Mutations in a nanobody designed against pyrimidine/purine nucleoside phosphorylase

The target is pyrimidine/purine nucleoside phosphorylase, an enzyme that cleaves nucleosides into a free base and a sugar phosphate.

Target sequence: MLKHNTYFDGRVQSVGFERNGLKATVGVIEPGEYHFGTGAAERMTVTSGQLKVKQAGGNDWVTYPQGTSFEVAANSGFDVQAVGGPAAYLCEFLG

The binder is a nanobody with the starting sequence: QVQLQESGGGLVQAGGSLRLSCTVSGRTTSKSGMGWFRQAAGKGREFVAAMNLRGGTTYHTDSVKGRFTISKDSAKNTMYLQMNSLKPEDTAVYYCAHEYWWSERFGEDHYSNWGQGTQVTVSS

Computed backbone of the complex, before any changes:
Amino acid sequence: MLKHNTYFDGRVQSVGFERNGLKATVGVIEPGEYHFGTGAAERMTVTSGQLKVKQAGGNDWVTYPQGTSFEVAANSGFDVQAVGGPAAYLCEFLG
Amino acid sequence: QVQLQESGGGLVQAGGSLRLSCTVSGRTTSKSGMGWFRQAAGKGREFVAAMNLRGGTTYHTDSVKGRFTISKDSAKNTMYLQMNSLKPEDTAVYYCAHEYWWSERFGEDHYSNWGQGTQVTVSS
Repeated sequence: MLKHNTYFDGRVQSVGFERNGLKATVGVIEPGEYHFGTGAAERMTVTSGQLKVKQAGGNDWVTYPQGTSFEVAANSGFDVQAVGGPAAYLCEFLG
Repeated sequence: QVQLQESGGGLVQAGGSLRLSCTVSGRTTSKSGMGWFRQAAGKGREFVAAMNLRGGTTYHTDSVKGRFTISKDSAKNTMYLQMNSLKPEDTAVYYCAHEYWWSERFGEDHYSNWGQGTQVTVSS
């Protein structure tokens, strides 16, 4: 069964699924800045648009265009911006 | 590591009230968040309510707004879920959860630590 998730009062939404034994979500994020906390480690792949990301403990924003990926450690988090338009992503849980 | 223990569950008639408690041990931070989830028999675990430990901002899923209230007592390291106007569909095992980095992503996969659960049964 697909699982619909709504975050940030609807400004971020995703659908959860499993593939090859791994949990994942496909999501869309509206323009804005958000903090995402992690339980399991996550790999984020930008599937449309771009994301600017600042990892927990870091000071630098890094831009991830379509087709690129970044990973966030378990029990951690990241700040994310969608600038200039919505962005879409694939989130894979690595734990 | 953060450890959580729920209490306060039980059997109650529809329209009644219960107050769940979650005692927190271990180190939390000013960036931590806490939440309540529930799991009905044969279903997945679903979000109920959450709060930011620093600022006290709270969120509730739509089906419980106006009936359930999440709160905390920092002196006792305890989080609560006050449940009023209970309905049979509220019957579930209720879990307390903790995340080290507060976010408004209230999916169970984003929380790091979980209690063992407490059963709430609402009779019709």

The site considered here is mostly beta strand, including target residues Tyr7, Lys23, His35 to Thr38 and Asn75 to Gly77, with loops supplying Phe8, Gly39 and Ala40. Residues are numbered sequentially along each chain, without an antibody numbering scheme. All structures and outcomes below come from computation, and none reflects a measured affinity.

Each design adds one mutation to the template, meaning the best design so far, and is compared with it. The first template is the starting nanobody, for which no reliable binding pose is predicted.

S103K, in the binder's CDR3 loop, is predicted to weaken binding. It replaces a small hydroxyl side chain with a long, positively charged one. Neither version settles into a dependable pose, so no contact explains the difference. Ser103 is retained.

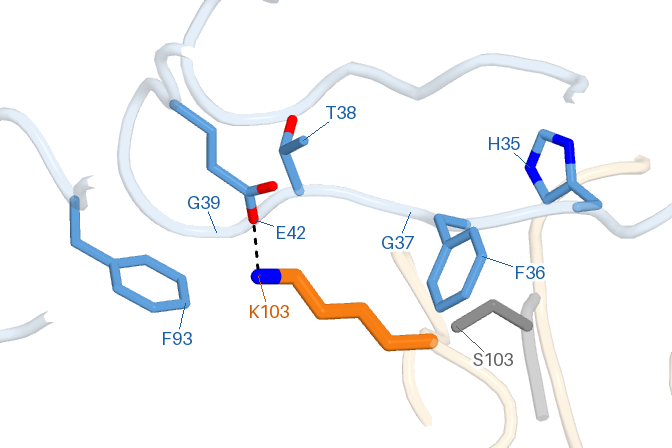
S103K near target His35 to Gly39, Glu42 and Phe93, with the old side chain in gray, the new one in orange and target residues in blue. These views use one predicted model apiece and draw its polar contacts as dashes; the discussion ignores those that don't recur across predictions.

E99R, also in CDR3, is predicted to strengthen binding greatly. The complex now has a defined pose, in which Arg99 forms a hydrogen bond to the backbone of target Gly37. Arginine is a long hydrogen-bond donor that can reach a backbone carbonyl, which glutamate would tend to repel. This may account for the gain, although the charge reversal could also act more broadly. The design becomes the template.

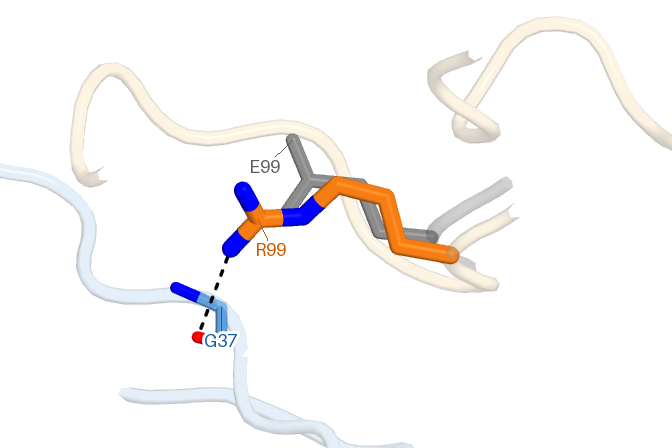
E99R with target Gly37.

The Y100H design is predicted to bind far more weakly. In the template, binder Tyr100 rests against target Asn75, whereas with histidine the complex cannot be placed with confidence. The smaller, more polar ring may be a poor substitute for tyrosine's broad packing surface. Tyr100 stays.

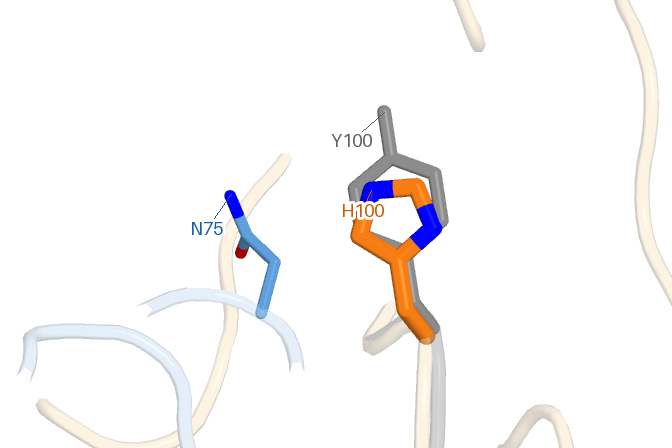
Y100H with target Asn75.

G107D is predicted to weaken binding sharply. Binder Gly107 hydrogen-bonds through its backbone to target Tyr7, and the aspartate variant has no reliable pose. Glycine permits backbone angles and close approaches that other residues do not, and this part of CDR3 may depend on that freedom. The template is unchanged.

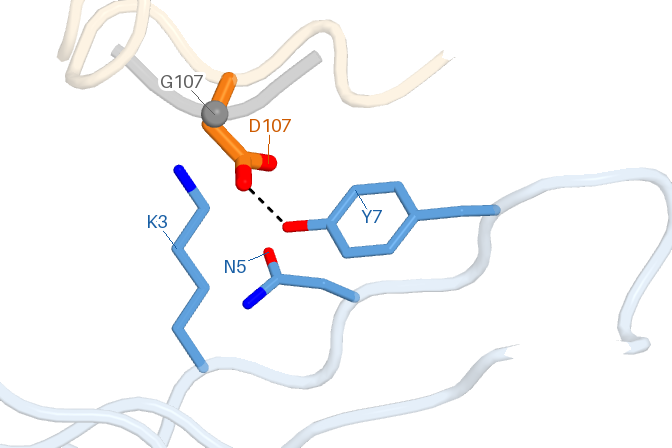
G107D with target Lys3, Asn5 and Tyr7.

With W101S, the nanobody is predicted to bind much more tightly. Binder Trp101 lies against target Ala56 and Ser76 and hydrogen-bonds to the backbone of Asn75. Ser101 gives up these contacts and hydrogen-bonds to target His35, while binder Ser103 gains a hydrogen bond to the His35 backbone. Removing the bulky indole plausibly lets the loop settle against this strand, so a large side chain with contacts of its own can still be a hindrance. W101S joins E99R in the template.

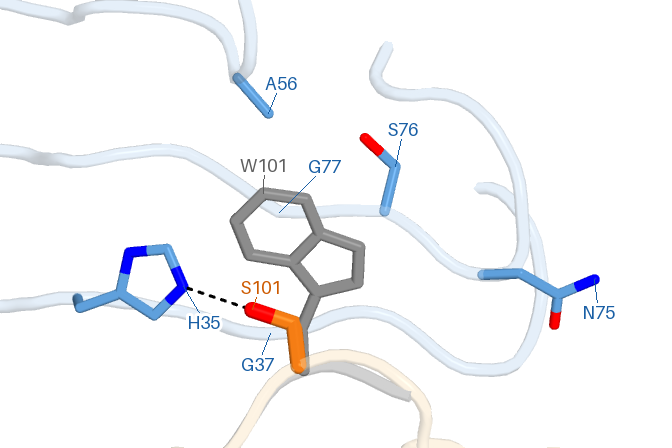
W101S with target His35, Gly37, Ala56 and Asn75 to Gly77.

Y111R is predicted to weaken binding substantially. Binder Tyr111 only grazes target Gly39, yet the arginine variant lacks a well-defined pose. So slight a contact does not explain the loss; the aromatic ring may instead support the shape of CDR3. The mutation is dropped.

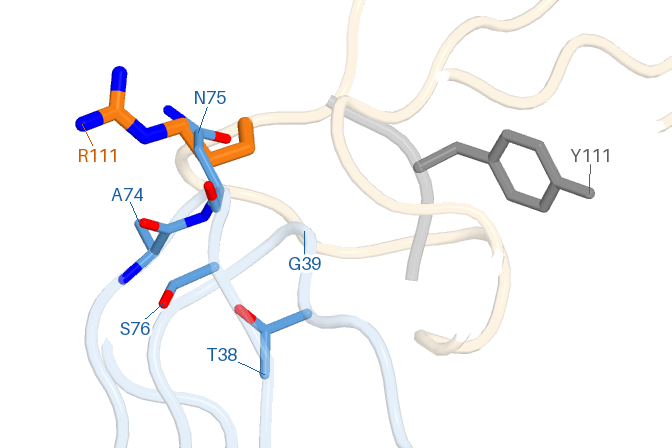
Y111R laid onto the template's pose, with target Thr38, Gly39 and Ala74 to Ser76.

G107D, now on the template containing Ser101, is predicted to bind far more weakly. This time a pose is obtained, and Asp107 both hydrogen-bonds to and packs against target Tyr7, in place of the glycine's backbone hydrogen bond. However, binder His110 loses its packing on Tyr7 and its backbone pairing with target Gly39. The added side chain appears to make local contacts at the cost of displacing the neighboring stretch of loop. Gly107 is kept.

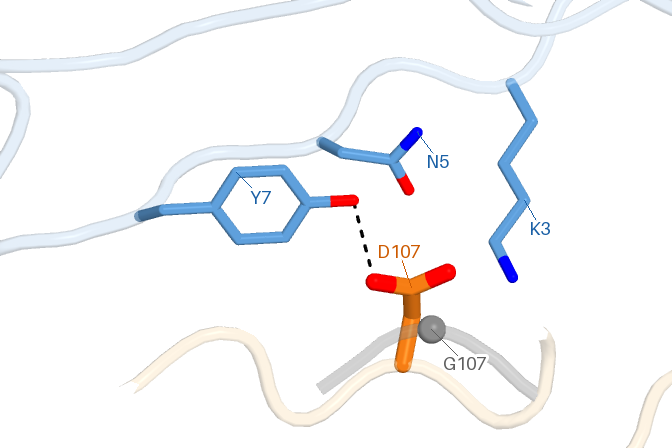
G107D on the Ser101 template, with target Lys3, Asn5 and Tyr7.

For S103D, the prediction is much weaker binding. Binder Ser103 hydrogen-bonds to the backbone of target His35 and Gly37 and fits against His35 and Phe36, while aspartate leaves the pose unresolved. A serine hydroxyl can both donate and accept hydrogen bonds in a small space. A carboxylate is larger, cannot donate and is costly to remove from water, any of which could disfavor it here. Serine remains.

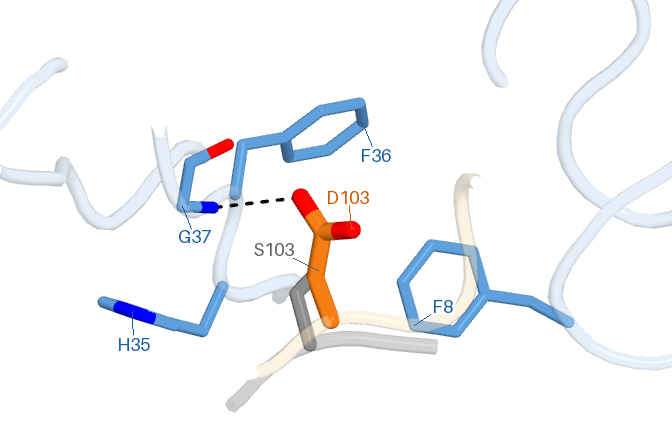
S103D with target Phe8, His35, Phe36 and Gly37.

S112K is predicted to weaken binding markedly. Binder Ser112, near the end of CDR3, hydrogen-bonds to target Asn75, and no dependable pose emerges with lysine. Its long, flexible chain probably cannot place a polar group where the short serine does. The template keeps Ser112.

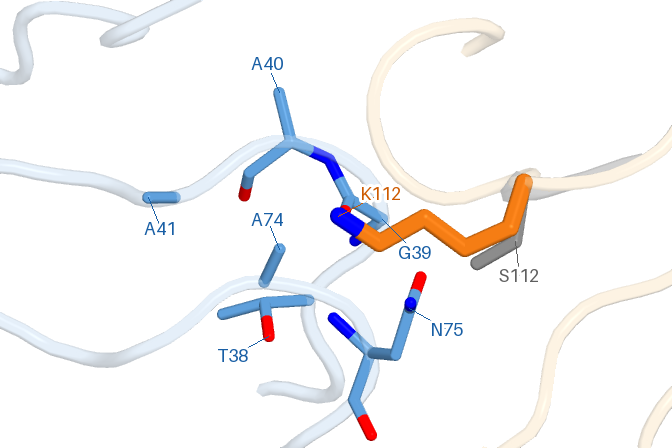
S112K laid onto the template's pose, with target Thr38 to Ala41, Ala74 and Asn75.

The Y111L design is predicted to bind much more weakly. Leucine keeps hydrophobic character where binder Tyr111 brushes target Gly39, but the pose again becomes uncertain. Since a charged and an aliphatic replacement have the same effect, something particular to tyrosine seems to matter, perhaps its flat ring or its hydroxyl. The target contacts do not show what it is, and Tyr111 is retained.

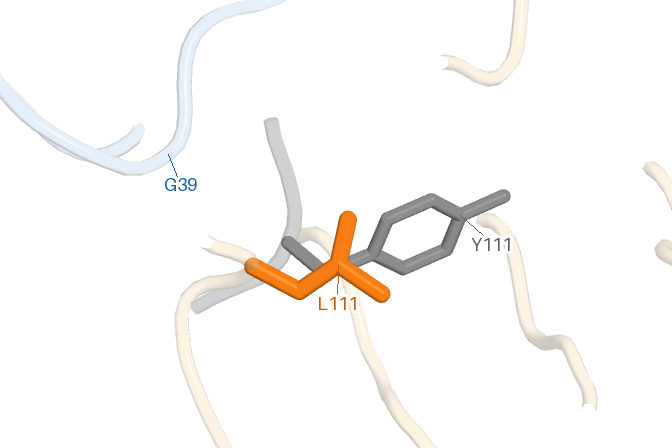
Y111L laid onto the template's pose, with target Gly39.

S101D is predicted to strengthen binding. Binder Asp101 preserves the serine's hydrogen bond to target His35 and adds packing against His35, Gly37 and Ser76. A carboxylate is a good acceptor for a histidine NH group, and aspartate seems to fill the space better than serine without the bulk of tryptophan. The template now carries Arg99 and Asp101.

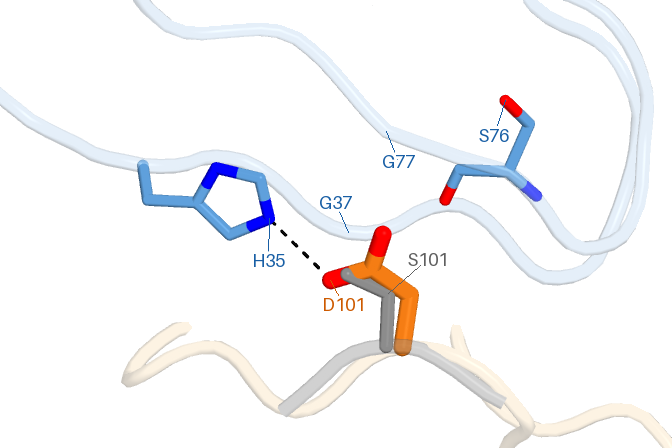
S101D with target His35, Gly37, Ser76 and Gly77.

D109R is predicted to weaken binding severely. Binder Asp109 forms a salt bridge with target Lys23, pairs backbone to backbone with Ala40 and packs against Phe93. Arginine keeps the Ala40 and Phe93 contacts but loses the salt bridge. Elsewhere, the backbone hydrogen bonds from binder framework residue Arg45 to target Lys3 and from binder Gly107 to target Tyr7 disappear, as does the packing of binder Arg105 on target Phe8. Putting a positive charge near Lys23 probably turns attraction into repulsion and shifts this side of the interface. Asp109 stays.

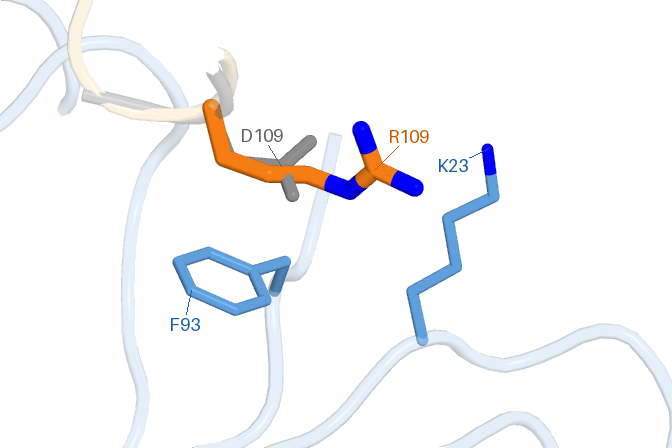
D109R with target Lys23 and Phe93.

S112T is predicted to leave binding essentially unchanged. Binder Thr112 maintains the hydrogen bond to target Asn75 and also packs against it. The shared hydroxyl appears to be what counts, with the extra methyl group tolerated but of no clear benefit. The template continues with serine.

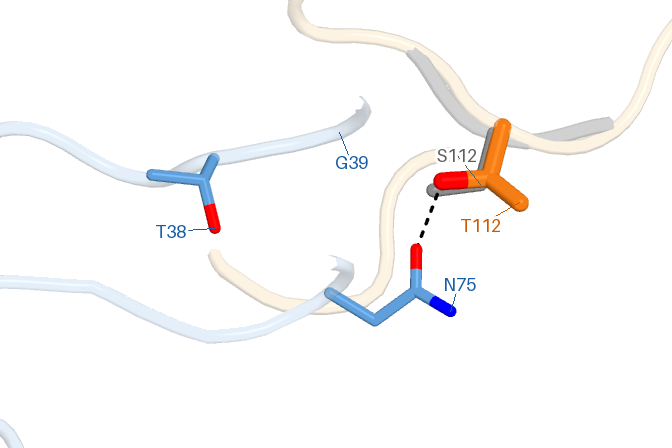
S112T with target Thr38, Gly39 and Asn75.

S103D, on the template containing Asp101, is predicted to bind far more weakly. As before, binder Ser103 hydrogen-bonds to the backbone of target His35 and Gly37 and lies against His35 and Phe36, and the variant has no reliable pose. The same mutation that is favored at position 101 is thus disfavored at 103, perhaps because its partners here are backbone groups rather than a histidine side chain. It is not carried forward.

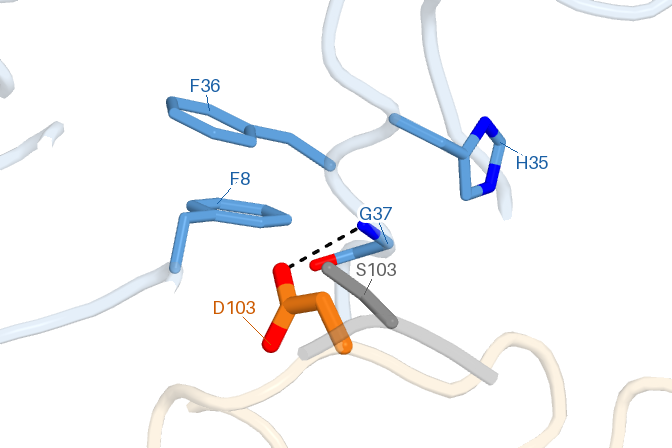
S103D on the Asp101 template, with target Phe8, His35, Phe36 and Gly37.

R99L is predicted to weaken binding considerably. Leucine cannot reproduce the hydrogen bond from binder Arg99 to the backbone of target Gly37, and it makes no persistent contact with the target. The packing of binder Asp101 on Gly37 and of binder Ser103 on target His35 is also lost, along with the backbone hydrogen bond from binder Gly107 to target Tyr7. With both leucine and glutamate faring poorly, arginine seems to contribute more than the removal of a negative charge, probably by anchoring the loop. Arg99 is kept.

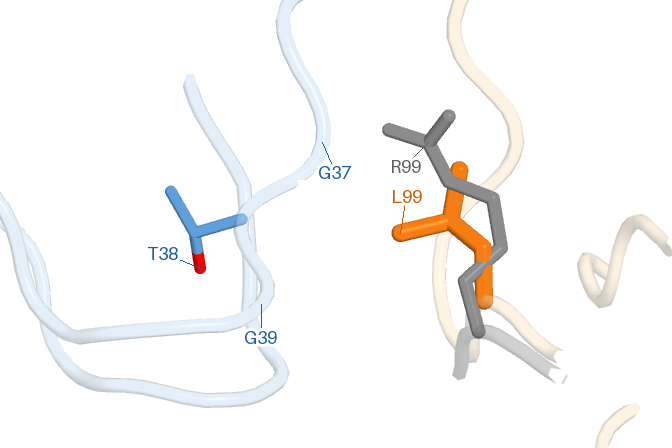
R99L with target Gly37, Thr38 and Gly39.

With S103N, the nanobody is predicted to bind much more weakly. Binder Asn103 still packs against target His35 and Phe36, but the hydrogen bonds to the backbone of His35 and Gly37 are gone, and binder Glu108 loses its salt bridge with target Lys23. Asparagine is neutral and can donate hydrogen bonds, so neither charge nor the lack of a donor explains every loss at this position. Lysine, aspartate and asparagine are all larger than serine, which points to size and hydroxyl placement. The template is unchanged.

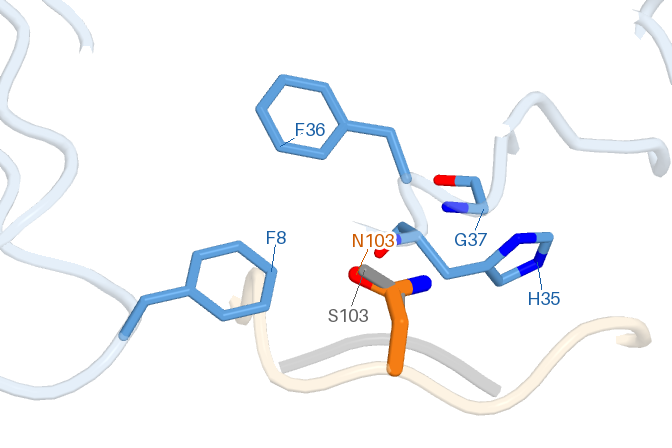
S103N with target Phe8, His35, Phe36 and Gly37.

S112K, on the template containing Asp101, is predicted to weaken binding greatly. A pose is obtained here, and binder Lys112 touches target Asn75 without forming the serine's hydrogen bond. Together with the threonine result, this suggests that packing on Asn75 cannot replace a short hydroxyl side chain bonded to it. Ser112 remains.

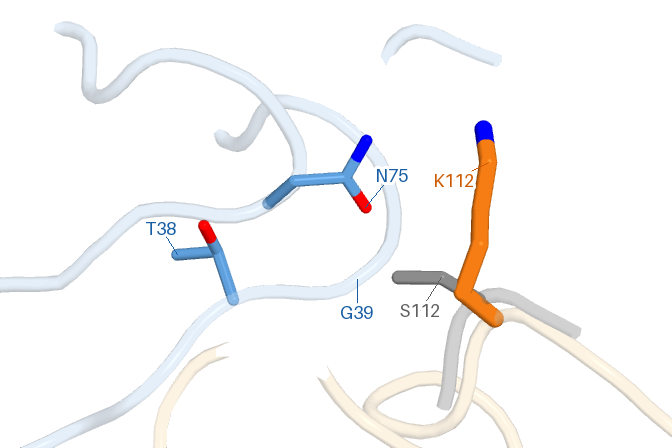
S112K on the Asp101 template, with target Thr38, Gly39 and Asn75.

The best design overall differs from the start by E99R and W101D, the latter reached through serine. It is predicted to bind far more tightly than the starting nanobody, and its interface is modelled with confidence.

Final sequence: QVQLQESGGGLVQAGGSLRLSCTVSGRTTSKSGMGWFRQAAGKGREFVAAMNLRGGTTYHTDSVKGRFTISKDSAKNTMYLQMNSLKPEDTAVYYCAHRYDWSERFGEDHYSNWGQGTQVTVSS

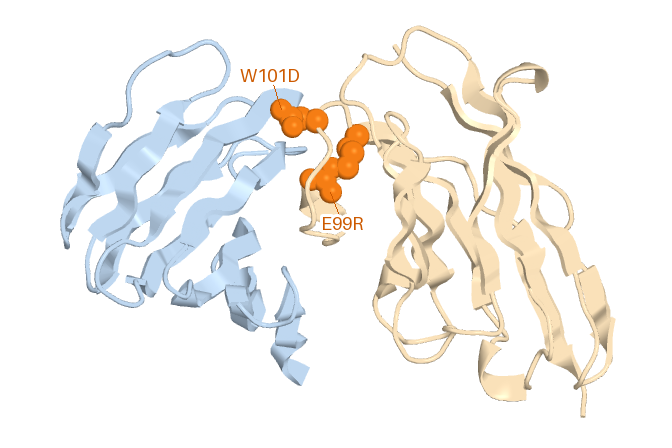
The final complex, with the target in pale blue, the binder in pale orange and the side chains changed by E99R and W101D as orange spheres.

Against this target, the predictions favor an interface carried almost entirely by CDR3, with polar groups matched to the target backbone from His35 to Ala40. They favor arginine at binder position 99 to reach target Gly37, a compact acceptor such as aspartate at 101 to meet His35, and serine at 103 to fit against the strand. Target Lys23 calls for negative charge, supplied by binder Asp109 and Glu108, and target Asn75 for tyrosine at 100 and serine or threonine at 112. Glycine at 107 and tyrosine at 111 are also preferred, possibly for loop shape. Binder Glu104, Arg105 and His110 together cover the target's aromatic Tyr7, Phe8, Phe36 and Phe93, and Arg105 also forms a salt bridge with target Glu42, although these positions are not varied here.

The predictions disfavor glutamate or leucine at 99, histidine at 100, tryptophan at 101, larger replacements for Ser103, aspartate at 107, arginine at 109, arginine or leucine at 111, and lysine at 112. In general, they favor side chains that preserve the loop's hydrogen bonds and salt bridges over those that add local contact at the expense of their neighbors.